The target is a tetratricopeptide repeat protein from Chloroflexota.

Target sequence: MSNKNTEWETHFQEGNSLANAGKHHNAIECFELVIDINPAHNLSWNNIGVAMICLGKYQDALPNFDRAIKIEPNYKEAYHNRGLALMETGQLQEALKDLSKSIELDDTYWSAYRHRSILYQMLKKTDESFQDYLRAKNLESKKP

Starting nanobody, numbered sequentially: EVQLVESGGGLVQAGGSLRLSCVASGIDISDNTMAWYRQPPGNERDWVATIKGSSAHYADSVKGRFTVSRDNAKNTLYLQMNSLEPEDTATYYCWDNPNVIWGQGTLVTVSS

The two are predicted to dock like this:
């Protein structure tokens, strides 16, 4: 049995379609309609944050990922995405915590290793950067 | 300390009714957007109902059977569940959107 509500599900699908078309302001509006109906919908909070990253609004993205994580503390993608926004705002130690948490939640998440490799390079930690680069490359080659 | 405490769960036969309560302390829930979620055994937490101002929204599976309401004087959110089905078996959680807080949950078991 589905626990869907056609109204919020439709808004979510529209938001994803608009985000894929690069219409990030319109996508955010759709995801906001989702959360008006289903306020703990962690994917919509995450996707608002991702749309804001795509708009270059890195600082504004952070509270959205905060909510997605508070709703679901095991949401690996939200940690990964918050880590990216933190890197862009210069909060490198907090970004390291988030990318490492994303990897802890799923140690096959090659994008998180790739971005942590870049972060280690920014932190001048060459050995750690190289190990994450190799791990990401190995995992990416196994992607179905 | 901000806290939501659900109660009113229990064992009920199919076709029966229960009223769940969610008592808030440390916050005033008047006019807050609040929601009910449920987690069936072995499954993910699913949305059930939301109350926002004078409006209410319901999952398709519970429309016409469940009613969300609140009593501001008692700082309490309610879920009236009628015509219960075995598929309604779950732990029910209260959500307060402005404070981003879950309750502890109350178990509802619907026997056939």

All structures and binding effects described here come from computation rather than measurement.

## Candidate 1

After p.Val100Pro, the binder showed a predicted gain in affinity over the starting design. In CDR3, Val100 had rested against target Arg67 and Lys70, whereas proline touched only Arg67, and several framework contacts with target Asn3 disappeared. The contacts hardly explain the gain, but proline may have stiffened the loop in a useful shape. This became the reference, the design to build on and beat.

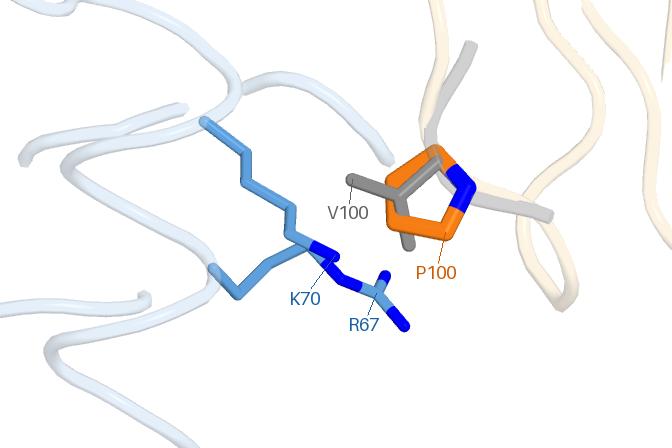
The p.Val100Pro site, with the old side chain gray, the new one orange, and target Arg67 and Lys70 blue. Here and below, any dashes link polar atoms that lie close in one sampled model; only those that persist from model to model count as bonds in the text.

## Candidate 2

The binder bearing p.Pro98His/p.Pro100Lys was predicted to engage the target far less tightly than the reference. Both prolines had lain by target Arg67, Pro98 only grazing it, and the variant could not be placed reliably. Removing them may have loosened CDR3 while bringing a positive charge toward target Arg67 and Lys70.

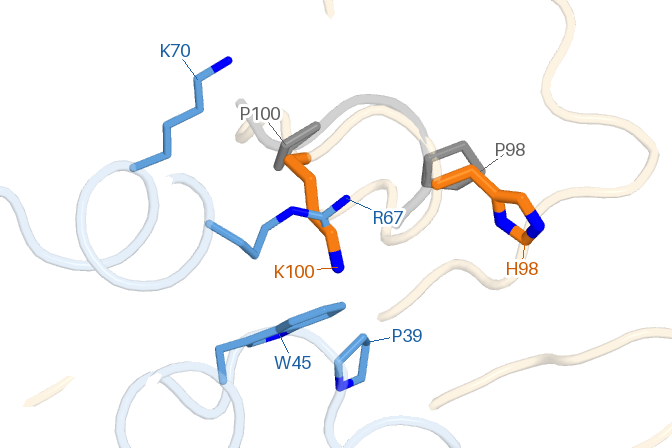
Mutations p.Pro98His/p.Pro100Lys overlaid on the reference pose, near target Arg67 and Lys70.

## Candidate 3

Modelling p.Lys52Glu/p.Trp95Tyr suggested much poorer binding, with no dependable pose. Binder Lys52 had formed a salt bridge to target Asp36, which glutamate would be expected to repel. Binder Trp95 had covered target Pro39, Ala40 and Ile71, a nonpolar patch perhaps too broad for tyrosine. Either mutation could have been responsible.

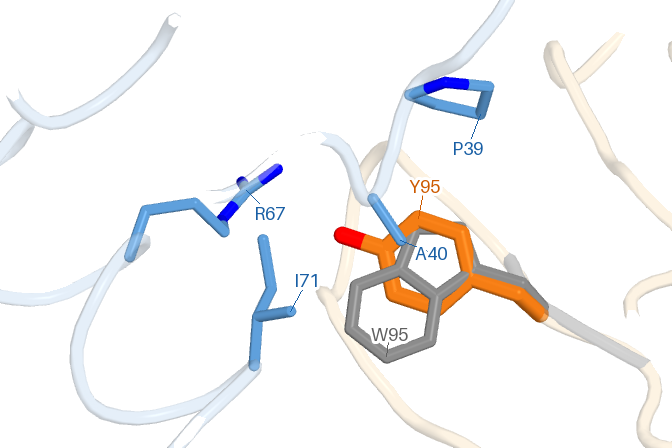
Mutation p.Trp95Tyr overlaid on the reference pose, with target Pro39, Ala40, Arg67 and Ile71.

## Candidate 4

For the p.His57Tyr/p.Asn97Tyr variant, computed affinity declined. Tyr57 leaned on target Ile37 as histidine had. Tyr97 kept the backbone hydrogen bond to target Arg67 and reached target Trp45, but gave up asparagine's side-chain bond to Arg67 and its contact with target Pro39. That exchange seems the likelier cause.

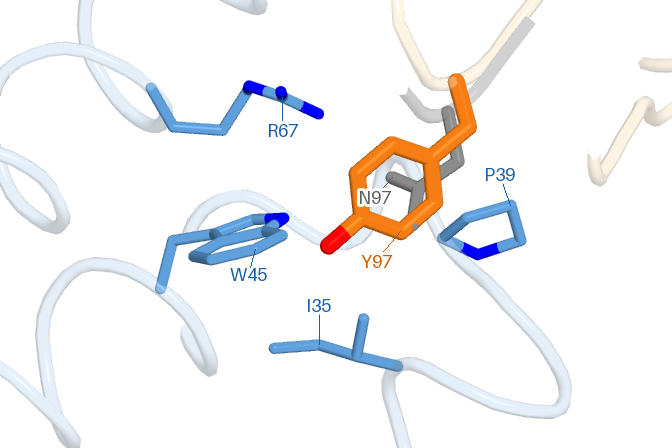
Mutation p.Asn97Tyr among target Ile35, Pro39, Trp45 and Arg67.

## Candidate 5

In predicted binding, p.Tyr58Gly/p.Asn97Leu/p.Pro100His was a long step backward from the reference. No convincing complex emerged. Leucine could not supply Asn97's side-chain hydrogen bond to target Arg67, and histidine replaced the proline lying against that same arginine. Binder Tyr58 had no stable contact, though glycine might have destabilized CDR2.

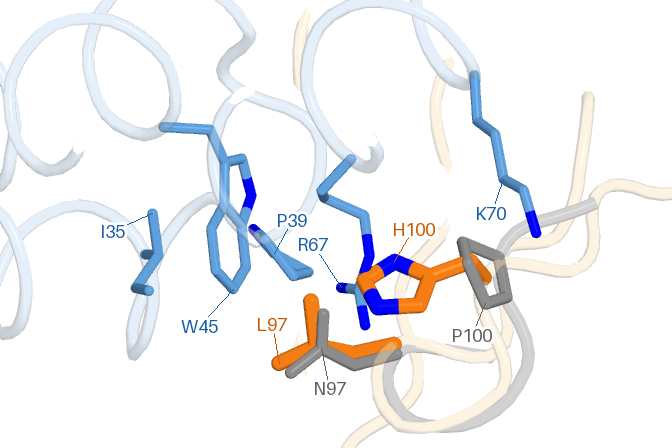
Mutations p.Asn97Leu/p.Pro100His overlaid on the reference pose, near target Pro39, Trp45 and Arg67.

## Candidate 6

After p.Ser55Thr, the binder was expected to bind about as before. Neither serine nor threonine at this CDR2 position consistently reached the target, so the extra methyl group probably had little to act on. A few contacts shifted elsewhere, and the mutation was not kept.

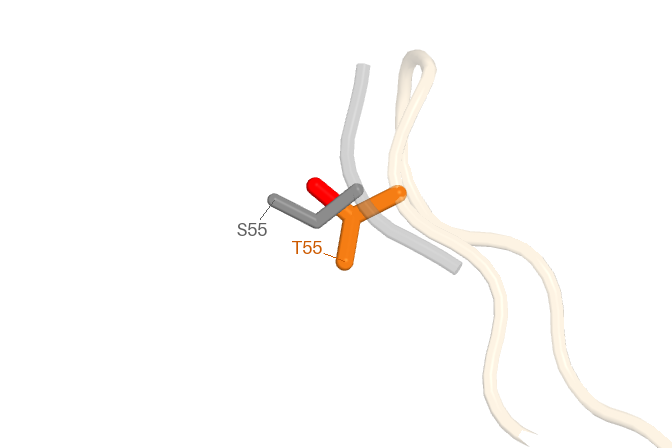
Mutation p.Ser55Thr, with no target residue near enough to draw.

## Candidate 7

With p.Lys52Tyr/p.Trp95Ile/p.Pro100Trp, the binder showed a large loss in predicted affinity. It had no trustworthy pose, so only the old contacts offer clues. The mutations removed the charge paired with target Asp36, the broad ring over target Pro39, Ala40 and Ile71, and the proline beside target Arg67.

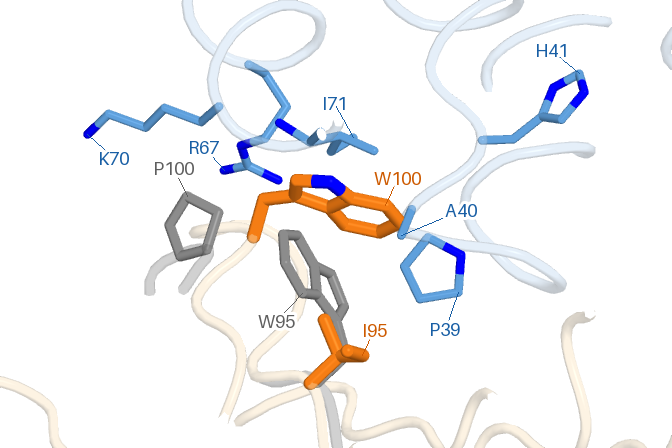
Mutations p.Trp95Ile/p.Pro100Trp overlaid on the reference pose, near target Pro39, Ala40, Arg67 and Ile71.

## Candidate 8

The binder carrying p.Thr33Ala/p.Tyr58Gly/p.Asn97Val was computed to hold the target far more weakly than the reference, and its placement was uncertain. In CDR1, Thr33 had only brushed target Asp36. As in candidate 5, glycine at 58 came with a nonpolar residue at 97, facing target Arg67, so their effects could not be separated.

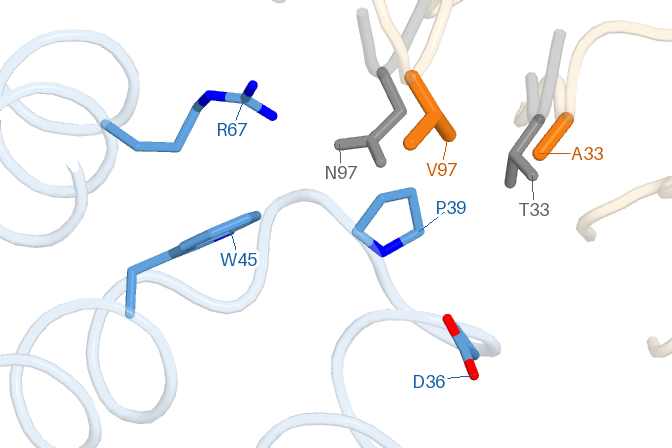
Mutations p.Thr33Ala/p.Asn97Val with target Asp36, Pro39, Trp45 and Arg67.

## Candidate 9

Predictions for p.Lys52Leu/p.Trp95Leu/p.Asn97Leu pointed to much poorer binding and gave no settled pose. Leucine could reproduce neither the salt bridge to target Asp36 nor the side-chain hydrogen bond to target Arg67, and it offered less surface than tryptophan. Hydrophobicity alone apparently could not replace this combination.

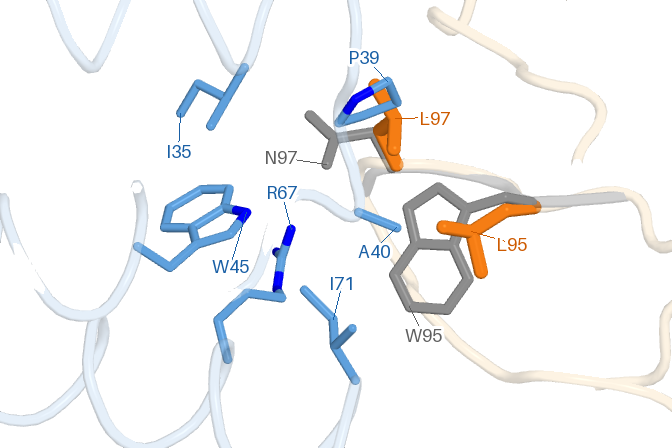
Mutations p.Trp95Leu/p.Asn97Leu overlaid on the reference pose, near target Pro39, Ala40, Arg67 and Ile71.

## Candidate 10

After p.Ala56Leu/p.Pro98Ala, the binder was predicted to bind tighter. Position 56 in CDR2 made no lasting contact before or after, and Ala98 lost proline's faint touch on target Arg67. Elsewhere, binder Thr33 settled against target Pro39 and binder Ser61 bonded to target Asn3, while binder Tyr37 lost its packing against target Asn38. The benefit was presumably indirect, and both mutations entered the reference.

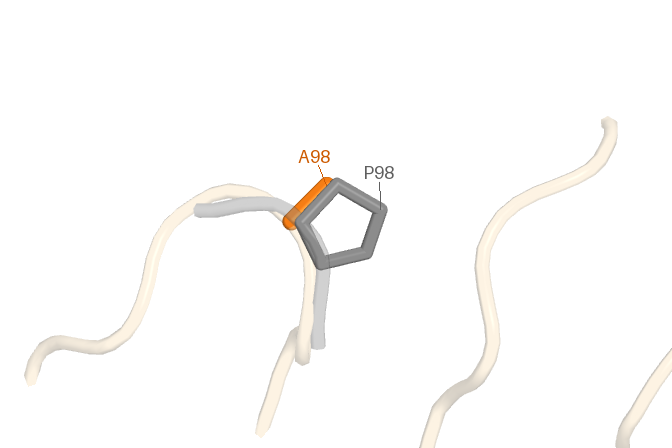
Mutation p.Pro98Ala, with no target residue near enough to draw.

## Candidate 11

For the p.Asn32Asp/p.Thr33Gln/p.Asn99Tyr variant, modelled affinity improved. Gln33 kept threonine's contact with target Pro39, and its longer, amide-tipped side chain hydrogen-bonded to the backbone of target Ile35 and Asp36, near the end of a helix. Binder Trp95 also gained contact with target Arg67.

Positions 32 and 99 had no regular partner in either form, making glutamine the most plausible contributor, although it was not tested alone. All three mutations were carried into the reference.

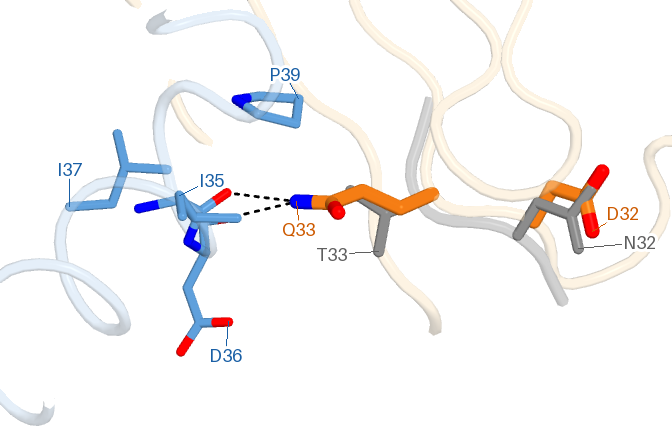
Mutations p.Asn32Asp/p.Thr33Gln with target Ile35, Asp36, Ile37 and Pro39.

## Candidate 12

In terms of computed binding, p.Asn97Tyr was a major setback from the reference. The ring lay against target Trp45 and Arg67, and the backbone hydrogen bond survived, but the side-chain bond to Arg67 and the contact with target Pro39 were gone. Binder Trp95 also parted from Arg67. Tested alone, this mutation suggests that aromatic packing was a poor substitute for a small, well-placed amide.

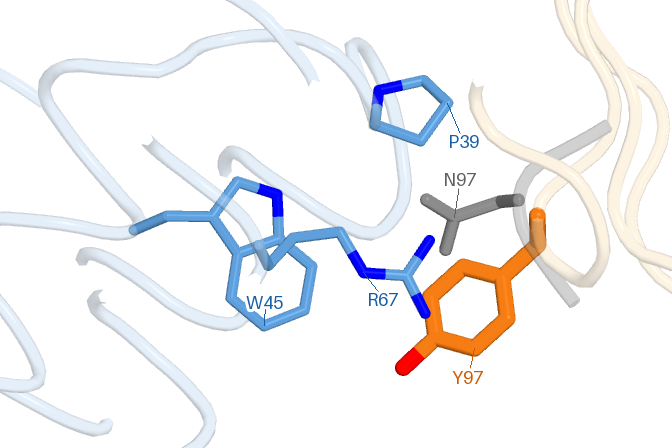
Mutation p.Asn97Tyr beside target Pro39, Trp45 and Arg67.

## Candidate 13

After p.Pro100Thr, the binder lost predicted affinity relative to the reference. Threonine touched target Lys70 as well as Arg67, like the original valine, while binder Trp95 lost contact with Arg67. Proline thus outperformed both branched residues despite touching less, which supports a role in shaping the loop.

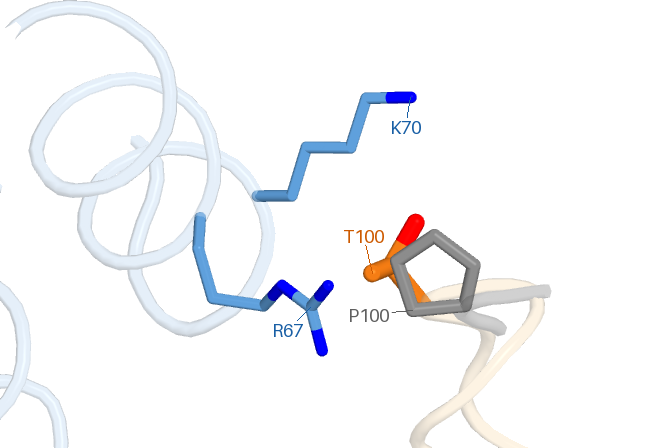
Mutation p.Pro100Thr beside target Arg67 and Lys70.

## Candidate 14

The binder bearing p.Asn97Asp/p.Pro100Val was modelled as engaging the target less tightly than the reference. Asp97 turned the side-chain hydrogen bond with target Arg67 into a salt bridge, and Val100 reached target Lys70, but binder Trp95 again lost Arg67. Valine had already fared worse than proline, so the decline need not reflect on aspartate.

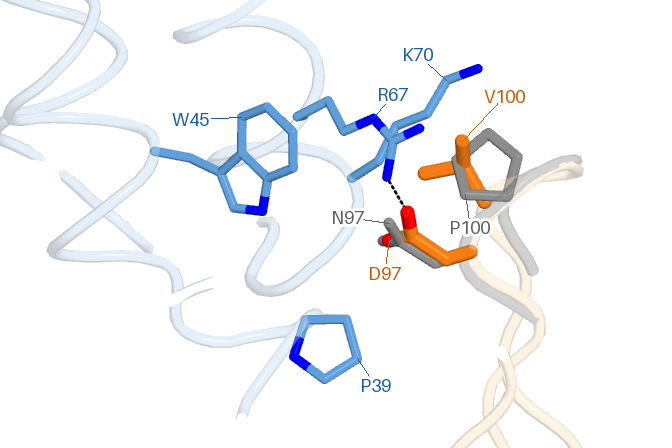
Mutations p.Asn97Asp/p.Pro100Val with target Pro39, Trp45, Arg67 and Lys70.

## Candidate 15

Modelling p.Gln33Met/p.Asn97Ser suggested far poorer binding. Met33 lay along target Asp36, Ile37 and Pro39 without glutamine's bonds to the target backbone. Ser97 retained only its backbone bond to target Arg67, probably being too short to do more, and binder Trp95 lost that arginine too. Removing either amide may have mattered.

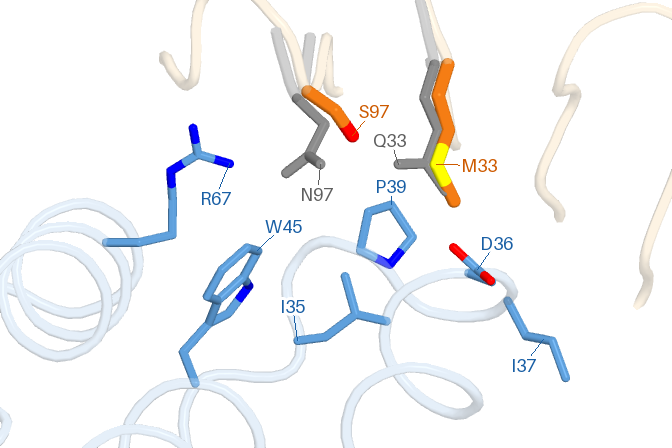
Mutations p.Gln33Met/p.Asn97Ser with target Ile35, Asp36, Ile37, Pro39 and Arg67.

## Candidate 16

After p.Thr50Met/p.Asn97Ile, the binder was expected to bind much more loosely, and no reliable complex was found. Thr50 in CDR2 had hydrogen-bonded to the backbone of target Ile37, and Asn97 to target Arg67. Nonpolar replacements may have left both partners unsatisfied.

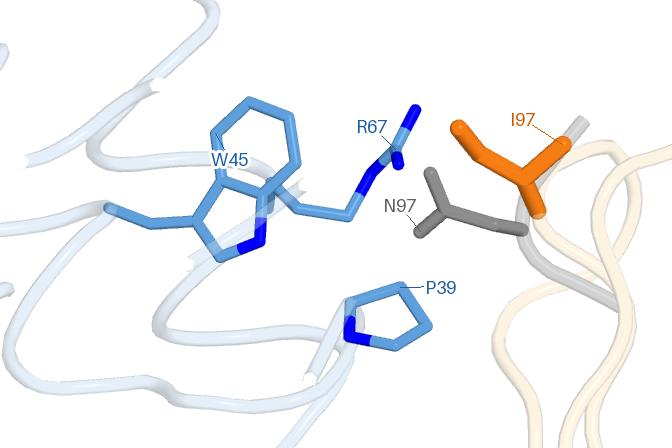
Mutation p.Asn97Ile overlaid on the reference pose, with target Pro39, Trp45 and Arg67.

## Candidate 17

For the p.Gln33Thr/p.Asn97Asp/p.Pro100Ile variant, predicted affinity fell. Thr33 still touched target Pro39 but lacked the bonds to the backbone of target Ile35 and Asp36. CDR3 echoed candidate 14: Asp97 paired with target Arg67, Ile100 reached target Lys70, and Trp95 lost Arg67. Again, a new salt bridge did not offset the accompanying changes.

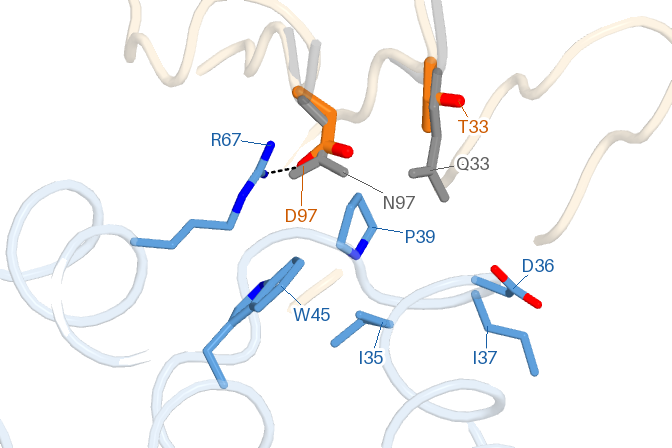
Mutations p.Gln33Thr/p.Asn97Asp with target Ile35, Asp36, Pro39 and Arg67.

## Candidate 18

In predicted binding, p.Thr50Asn was neither a clear gain nor a loss. Asparagine traded threonine's hydrogen bond to the backbone of target Ile37 for one to that of target Asp36, while resting against Ile37. The exchange appeared roughly even, and the reference stood.

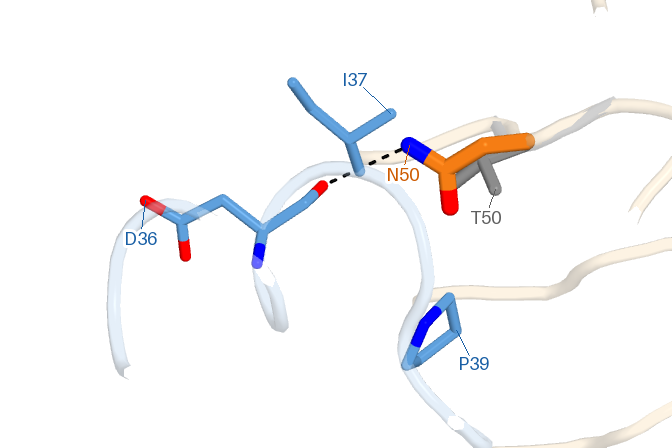
Mutation p.Thr50Asn beside target Asp36, Ile37 and Pro39.

## What the predictions favor

The best design was candidate 11, predicted to bind far better than the start and with a confidently modelled interface. It carried p.Asn32Asp/p.Thr33Gln/p.Ala56Leu/p.Pro98Ala/p.Asn99Tyr/p.Val100Pro.

Final sequence: EVQLVESGGGLVQAGGSLRLSCVASGIDISDDQMAWYRQPPGNERDWVATIKGSSLHYADSVKGRFTVSRDNAKNTLYLQMNSLEPEDTATYYCWDNAYPIWGQGTLVTVSS

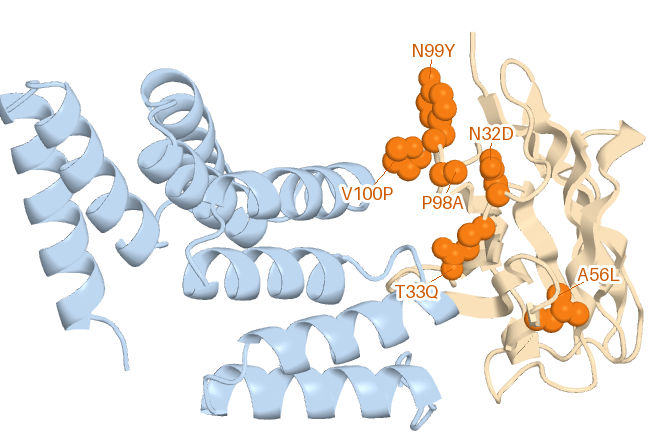
The final complex, with the target pale blue, the binder pale orange and side chains that differ from the start as orange spheres.

The predictions favor a binder that grips the target's Ile35 to Ala40 segment together with its helix bearing Arg67, Lys70 and Ile71. Single mutations give the clearest preferences, both in the binder's CDR3: proline over valine or threonine at 100, and asparagine over tyrosine at 97. Combined mutations suggest, less firmly, glutamine at 33 to reach the target backbone, lysine at 52 to pair with target Asp36, and tryptophan at 95 to cover the nonpolar patch. Binder position 50 accepts a small hydrogen-bonding residue, either threonine or asparagine. Framework Tyr37, Trp47 and Trp102 also line the interface but were never varied.

The predictions disfavor designs with bulky or nonpolar residues at binder position 97, or with Lys52 and Trp95 replaced together. They also argue against chasing extra contact with target Trp45 or Lys70 at the expense of the binder's Asn97 or Pro100.